The target is a PRD domain-containing protein from Bacilli, or possibly one domain of it. Its binding site is mostly helical, with a hydrophobic stretch (Cys12, Ile16, Phe20, Phe41, Pro42) among many glutamates, including Glu8, Glu15, Glu19, Glu38 and Glu49.

Target sequence: MNEKVYIEAKECTMEIYEEFRNEQNFTVKQSVAATFEESIFPMKKDKVEYTSVFLNLALICLKHGFMPNYILNRIEKIKKQPLKNLSSAEISQYNEDLTEIDNLLSQGDFEIDKDDIYLLRVNMLLGE

The starting design was a 64-residue minibinder: MSEAEEFERVVRELQPDMSEEDLQEGKRLIEELGKRSMRAWVEARKLLIKNGIDPREVARKLAQ

Predicted starting complex, target first:
């Protein structure tokens, strides 16, 4: 058992996010946006990686009471096209992340951030 | 032009003084991105930060 592309992308996303938060003193919202902006180049090469980035950013946002529209839009598309060919360890983490996102969305304790500054860029770069 | 060559062009534009050693390691990491690459990107971003280069600027230019 070796390849943990989903799990490693999740760890990498957190490492990037925490650098903005802790070393550059960005707010949560700024850190999410900056992490997304930085990650779009590397993550567009692999569907498993960009799924992991978007789910992780969605979890961060929801746990802090907001959800950017560009992330929400991608989450809806990800749920319609579930990942396949994950290892058993990866499928477990992937399903846990989706379940936690669904639970937080159902609780409704967040505000939708309607700033769509990245929505067009996501659609162009990821084929939407 | 390969992604590694574009990386070199962008990085030299942003920081002409980046050492040849760091540049060649960065190019190696960019070549690794073709396989599975968030980890390679995390390591490349460390080199960029060390050299005073904003990783977001590099990512933006390379994604064009």
């Amino acid at each position: 058992m070796n390849e943990k592309v989903y799990i490693e992308a999740k760890e990498c996303t957190m490492e990037i996010y925490e650098e903005f938060r802790n070393e550059q003193n960005f707010t949560v919202k700024q850190s999410v946006a900056a992490t997304f902006e930085e990650s779009i180049f590397p993550m567009k090469k692999d569907k498993v990686e960009y799924t992991s980035v978007f789910l992780n950013l969605a979890l961060i946002c929801l746990k802090h009471g907001f959800m950017p529209n560009y992330i929400l839009n991608r989450i809806e598309k990800i749920k319609k096209q579930p990942l396949k060919n994950l290892s058993s360890a990866e499928i477990s983490q992937y399903n846990e992340d989706l379940t936690e996102i669904d639970n937080l969305l159902s609780q409704g304790d967040f505000e939708i951030d309607k700033d769509d500054i990245y929505l067009l860029r996501v659609n162009m770069l990821l084929g939407e | 032009m390969s992604e590694a060559e574009e990386f070199e062009r962008v990085v030299r534009e942003l920081q002409p003084d980046m050492s040849e050693e760091d540049l060649q390691e960065g190019k190696r990491l960019i070549e690794e991105l073709g396989k599975r690459s968030m980890r390679a990107w995390v390591e490349a971003r460390k080199l960029l930060i060390k050299n005073g280069i904003d990783p977001r600027e590099v990512a933006r230019k390379l994604a064009q």

Every structure and binding outcome here comes from computation rather than experiment. Each design was made from the current lead and compared with it. Mutations always refer to the binder.

## Design 1: S37V

Checked in silico, S37V looked like a downgrade. Binder Ser37, in the loop before helix 3, had made a backbone hydrogen bond to target Glu49. Valine lost that bond and only grazed target Glu8 and Glu49. A branched, nonpolar side chain may have suited this acidic spot poorly. The start remained the lead.

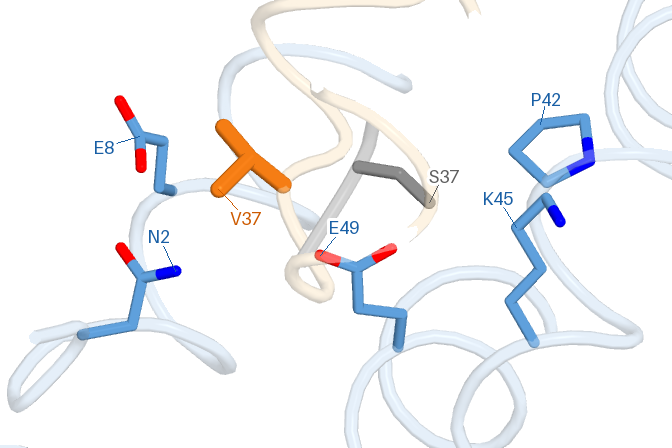
S37V near target Glu8 and Glu49, with the old side chain in gray, the new one in orange and target residues in blue. Here and below, any dashes link polar atoms that lie close in one sampled model; the text follows the consensus of the predictions, so the two can differ.

## Design 2: R45Y

R45Y rendered the binder far less sticky in the prediction. Arg45, on binder helix 3, had rested against target Ile16 and formed salt bridges with Glu19 and Glu38. Tyrosine has no positive charge to offer that pair, which probably mattered, although the variant gave no reliable pose to inspect.

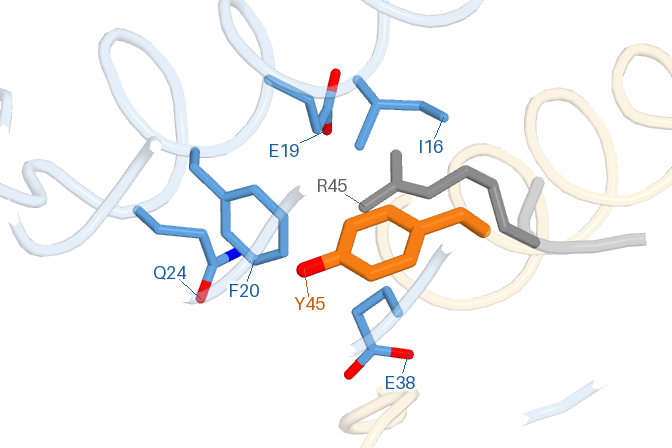
R45Y with target Ile16, Glu19 and Glu38.

## Design 3: R56F

In models of the complex, R56F bound less favorably than the current lead. Arg56, on binder helix 4, had lain against target Phe20, Phe26, Ala34 and Glu38 and paired with Glu37. Phenylalanine touched only target Glu37 and Arg121, and binder Trp41 lost its hydrogen bond to target Glu38. Nearby aromatics were apparently not enough to make a ring fit here.

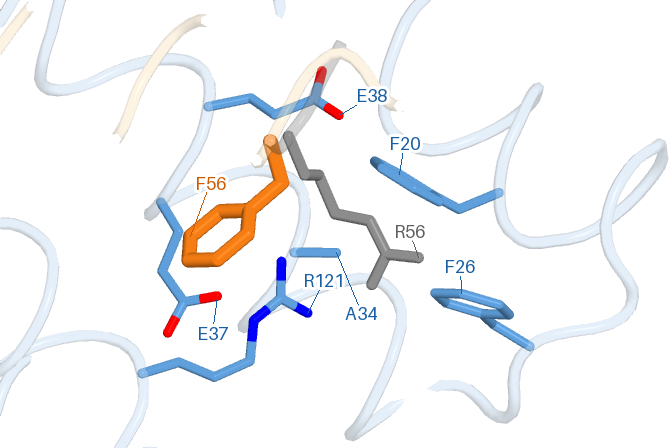
R56F with target Phe20, Phe26, Glu37 and Arg121.

## Design 4: L14Y

In this binder, L14Y boosted predicted binding. Neither leucine nor tyrosine at this helix 1 position kept steady contact with the target. Elsewhere, binder Arg36 gained a salt bridge to target Glu8, while binder Ser37 and Met38 reached target Pro42 and Ser39, respectively. The effect was presumably indirect, and the contacts don't reveal how it arose. This became the current lead.

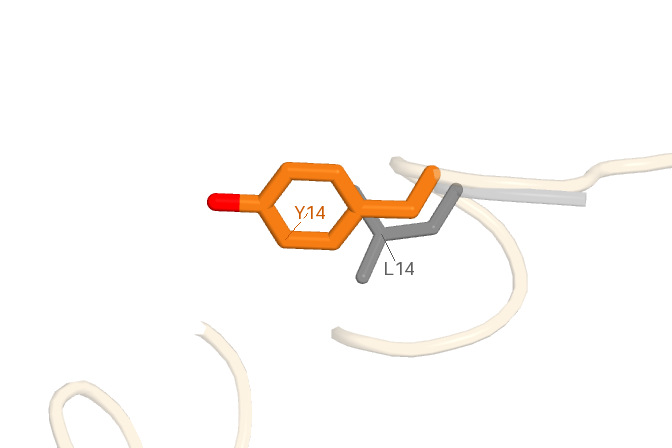
L14Y, with no target residue close enough to be drawn.

## Design 5: E3T

E3T came out of the calculation as a downgrade. Glu3, on binder helix 1, had leaned on target Phe41 and formed a salt bridge with Lys45. The shorter, neutral threonine kept only the Phe41 contact. Binder Leu33 also lost touch with target Lys45, and binder Trp41 with target Phe41. New polar contacts elsewhere apparently did not compensate for this loosened edge.

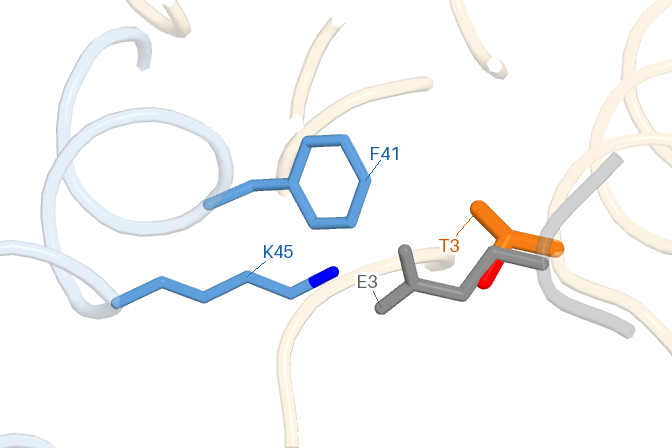
E3T with target Phe41 and Lys45.

## Design 6: R39A

R39A left the modelled binder less sticky. Arg39, on binder helix 3, had lain along target Cys12 and formed salt bridges with Glu8 and Glu15. Alanine, lacking both reach and charge, merely touched Glu8. Binder Lys46 picked up target Glu15, but that seemed an incomplete substitute.

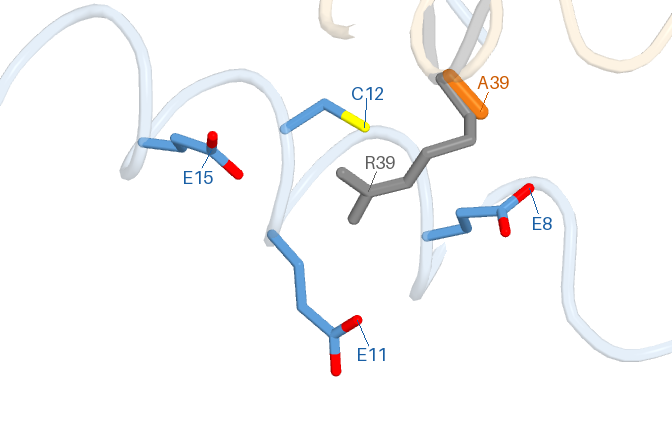
R39A with target Glu8, Cys12 and Glu15.

## Design 7: R39K

The R39K variant was predicted to bind less favorably than the current lead. Lysine kept the charge, yet made neither of arginine's salt bridges and only brushed target Glu8 and Cys12. Binder Lys46 again took up target Glu15. Together with R39A, this suggested that the position needed arginine's broad guanidinium group, which can engage carboxylates in several directions.

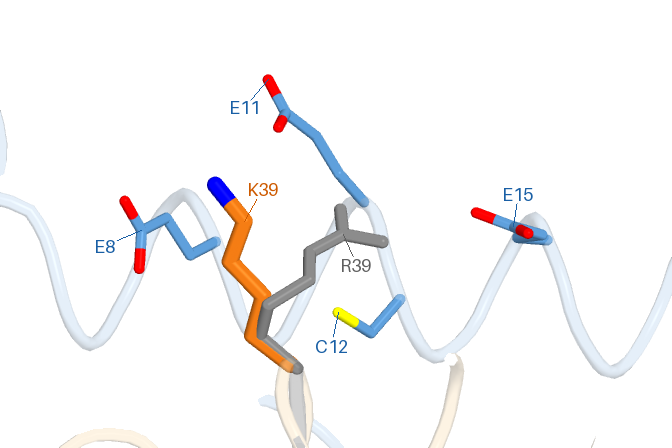
R39K with target Glu8, Cys12 and Glu15.

## Design 8: M38A

M38A reduced computed binding. Met38, at the start of binder helix 3, had reached across target Ala9, Cys12, Ser39, Pro42, Met43 and Val53, with a backbone hydrogen bond to Glu49. Alanine retained only Ala9 and Cys12, and the neighboring binder residues Arg36, Ser37 and Arg39 lost contacts too. A methyl group probably covered too little of this surface.

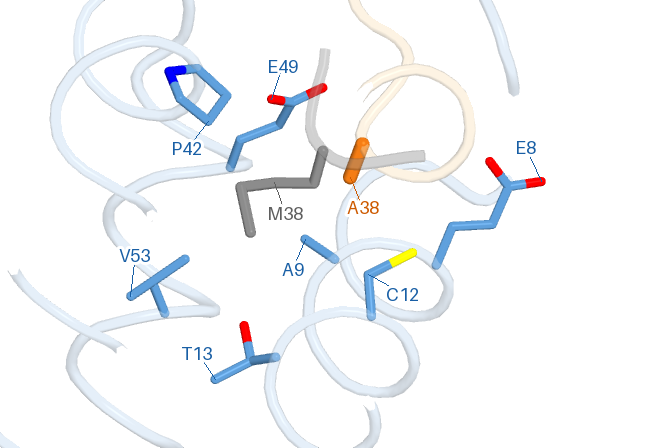
M38A with target Ala9, Cys12, Pro42, Glu49 and Val53.

## Design 9: R56E

Tested in silico, R56E looked like a severe downgrade. In the current lead, binder Arg56 sat against target Phe20, Phe26, Ala34 and Glu38. The variant could not be placed with confidence, but a negative charge near target Glu37 and Glu38 would plausibly be repelled.

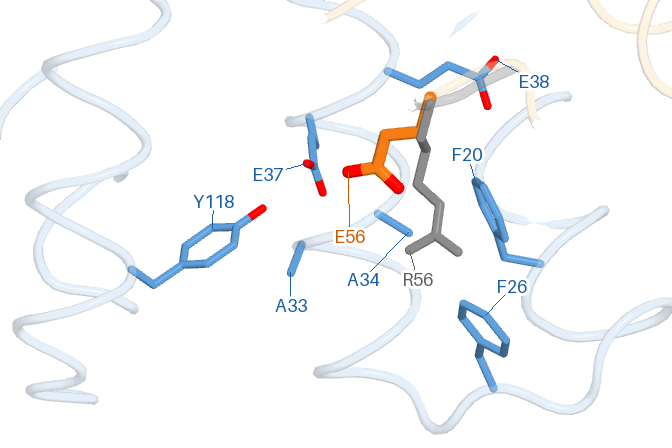
R56E laid onto the earlier design's pose, with target Phe20, Phe26, Glu37 and Glu38.

## Design 10: V42S

V42S made the binder much less sticky in the model. Val42, on binder helix 3, had nestled against target Cys12 and Ile16. Serine kept Cys12 and hydrogen-bonded to Glu15, but lost Ile16, while binder Arg39 let go of target Glu8. The new hydrogen bond was apparently a poor trade for nonpolar packing.

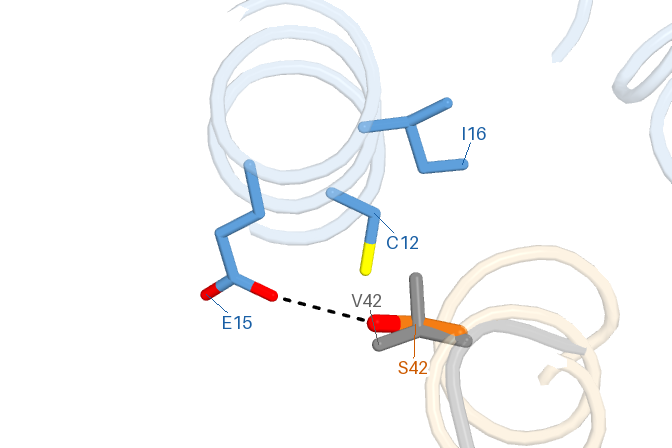
V42S with target Cys12, Glu15 and Ile16.

## Design 11: R56Q

In the modelled complex, R56Q bound far less favorably than the current lead. Of binder Arg56's partners, glutamine kept only target Ala34. Binder Arg36 also lost its salt bridge to target Glu8, and binder Ser37 its bond to Glu49. Since glutamine is neutral, repulsion alone could not explain this position's sensitivity. Arginine's length and positive charge probably both helped.

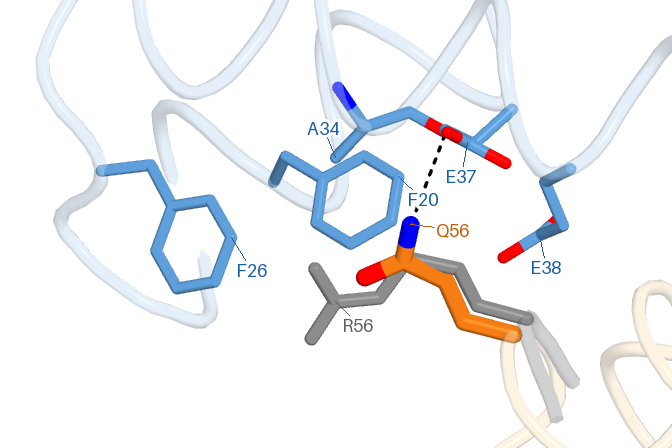
R56Q with target Phe20, Phe26, Ala34 and Glu38.

## Design 12: M38P

M38P was predicted to strengthen binding. Proline gave up methionine's reach toward target Pro42 and Val53, and its backbone bond to Glu49, settling instead against Val5, Glu8, Ala9 and Glu49. Binder Arg36 traded its Glu8 salt bridge for a backbone hydrogen bond to target Asn2 and contact with Val5. Binder Leu33 gained target Pro42, while binder Ser37 lost Pro42 and Glu49.

Proline often suits the first turn of a helix, and its ring may have steadied this junction while covering surface that alanine could not. L14Y/M38P became the current lead.

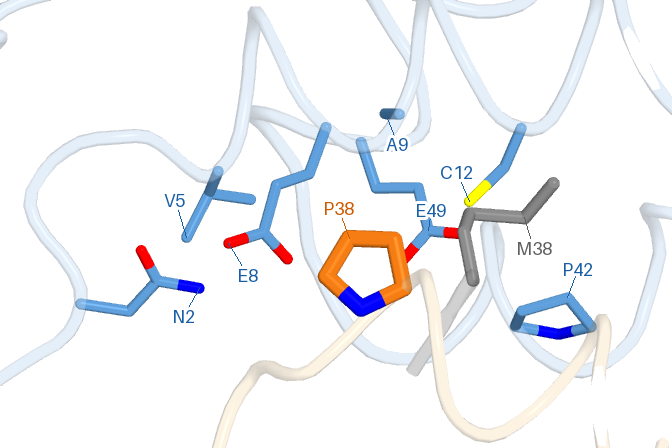
M38P with target Val5, Glu8, Ala9 and Glu49.

## Design 13: S37N/V42L

Checked computationally, S37N/V42L looked like an upgrade. Binder Asn37, like serine before it, only skimmed the target near Asn2 and Glu8. Binder Leu42 kept valine's contacts with target Cys12 and Ile16 and extended to Glu15, and binder Arg39 gained a salt bridge to target Glu11. Fuller nonpolar packing would fit the V42S result, but neither mutation was tested alone, so neither can take the credit. Both were carried into the current lead.

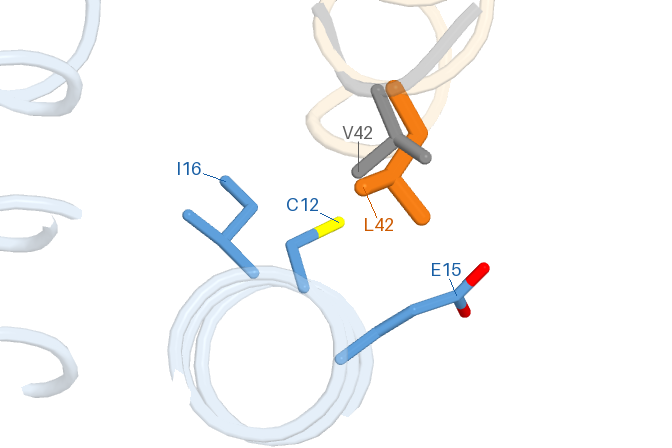
V42L with target Cys12, Glu15 and Ile16.

## Design 14: R45W

R45W rendered the binder far less sticky by prediction. As with tyrosine, no trustworthy pose emerged. Both aromatics removed the charge that binder Arg45 had placed between target Glu19 and Glu38, and their rigid rings may also have fitted poorly beside Ile16.

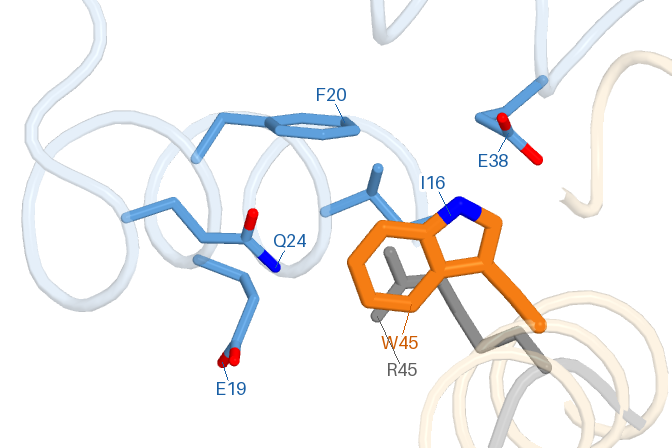
R45W with target Ile16, Glu19 and Glu38.

## Design 15: E3N/P38N

In models, the E3N/P38N variant bound about as favorably as the current lead. Binder Asn3 kept target Phe41 but lost the Lys45 salt bridge. Binder Asn38 gave up proline's contacts with target Val5 and Ala9, stayed against Glu8 and hydrogen-bonded to Glu49.

Binder Gly34 gained a backbone bond to target Lys45, and binder Arg36 a salt bridge to Glu49, while binder Leu33 and Arg39 lost some packing. Gains and losses may have cancelled, but the mutations' separate effects are unknown. The lead was unchanged.

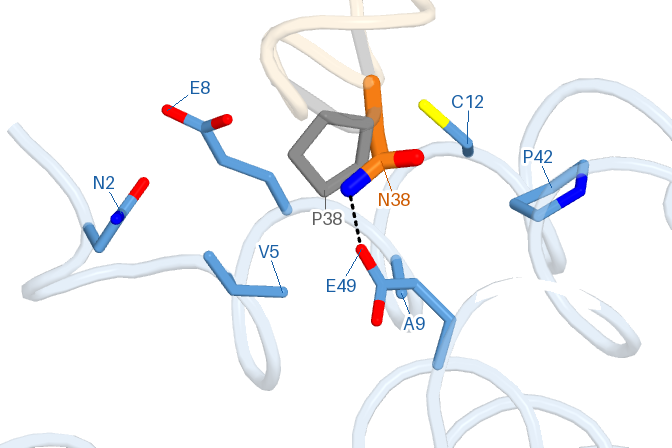
P38N with target Val5, Glu8, Ala9 and Glu49.

## Design 16: P38A

In this binder, P38A sharply reduced predicted binding. Alanine kept target Ala9 but lost proline's contacts with Val5, Glu8 and Glu49. As with M38A, it probably offered too little surface, and it supplied neither proline's rigidity nor asparagine's side-chain hydrogen bond.

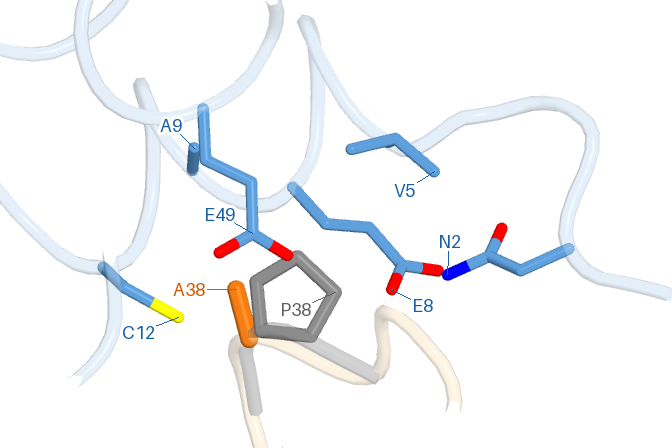
P38A with target Val5, Glu8, Ala9 and Glu49.

## What this target wants

The best design overall was design 13, carrying L14Y/S37N/M38P/V42L. It was predicted to bind far better than the start, with a confidently modelled interface.

Final sequence: MSEAEEFERVVREYQPDMSEEDLQEGKRLIEELGKRNPRAWLEARKLLIKNGIDPREVARKLAQ

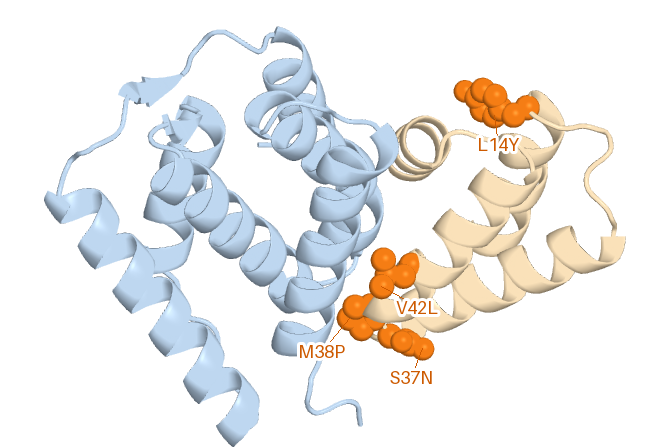
The whole final complex, with the target in pale blue, the binder in pale orange and side chains that differ from the start as orange spheres.

The predictions favored arginine at binder positions 39, 45 and 56, where it combined a long packing surface with positive charge near the target's glutamates. Arg39 paired with target Glu11 and Glu15, Arg45 paired with Glu19 and Glu38, and Arg56 lay against Phe20, Ala34, Glu37 and Glu38. They also favored a nonpolar side chain at binder position 42, over target Cys12 and Ile16, and proline at 38, against target Val5 and Ala9. Asparagine at 38 held level when paired with E3N.

The best model also kept binder Glu3 paired with target Lys45, and Tyr14 seemed to help from outside the interface. Binder Trp41 hydrogen-bonded to target Glu38, and binder Leu33 and Leu62 covered target Phe41, though none of those three was varied.

The predictions disfavored aromatics at binder position 45, every replacement tried at 56, and alanine or even lysine at 39. They also went against serine at 42, alanine at 38, valine at 37 and threonine at 3.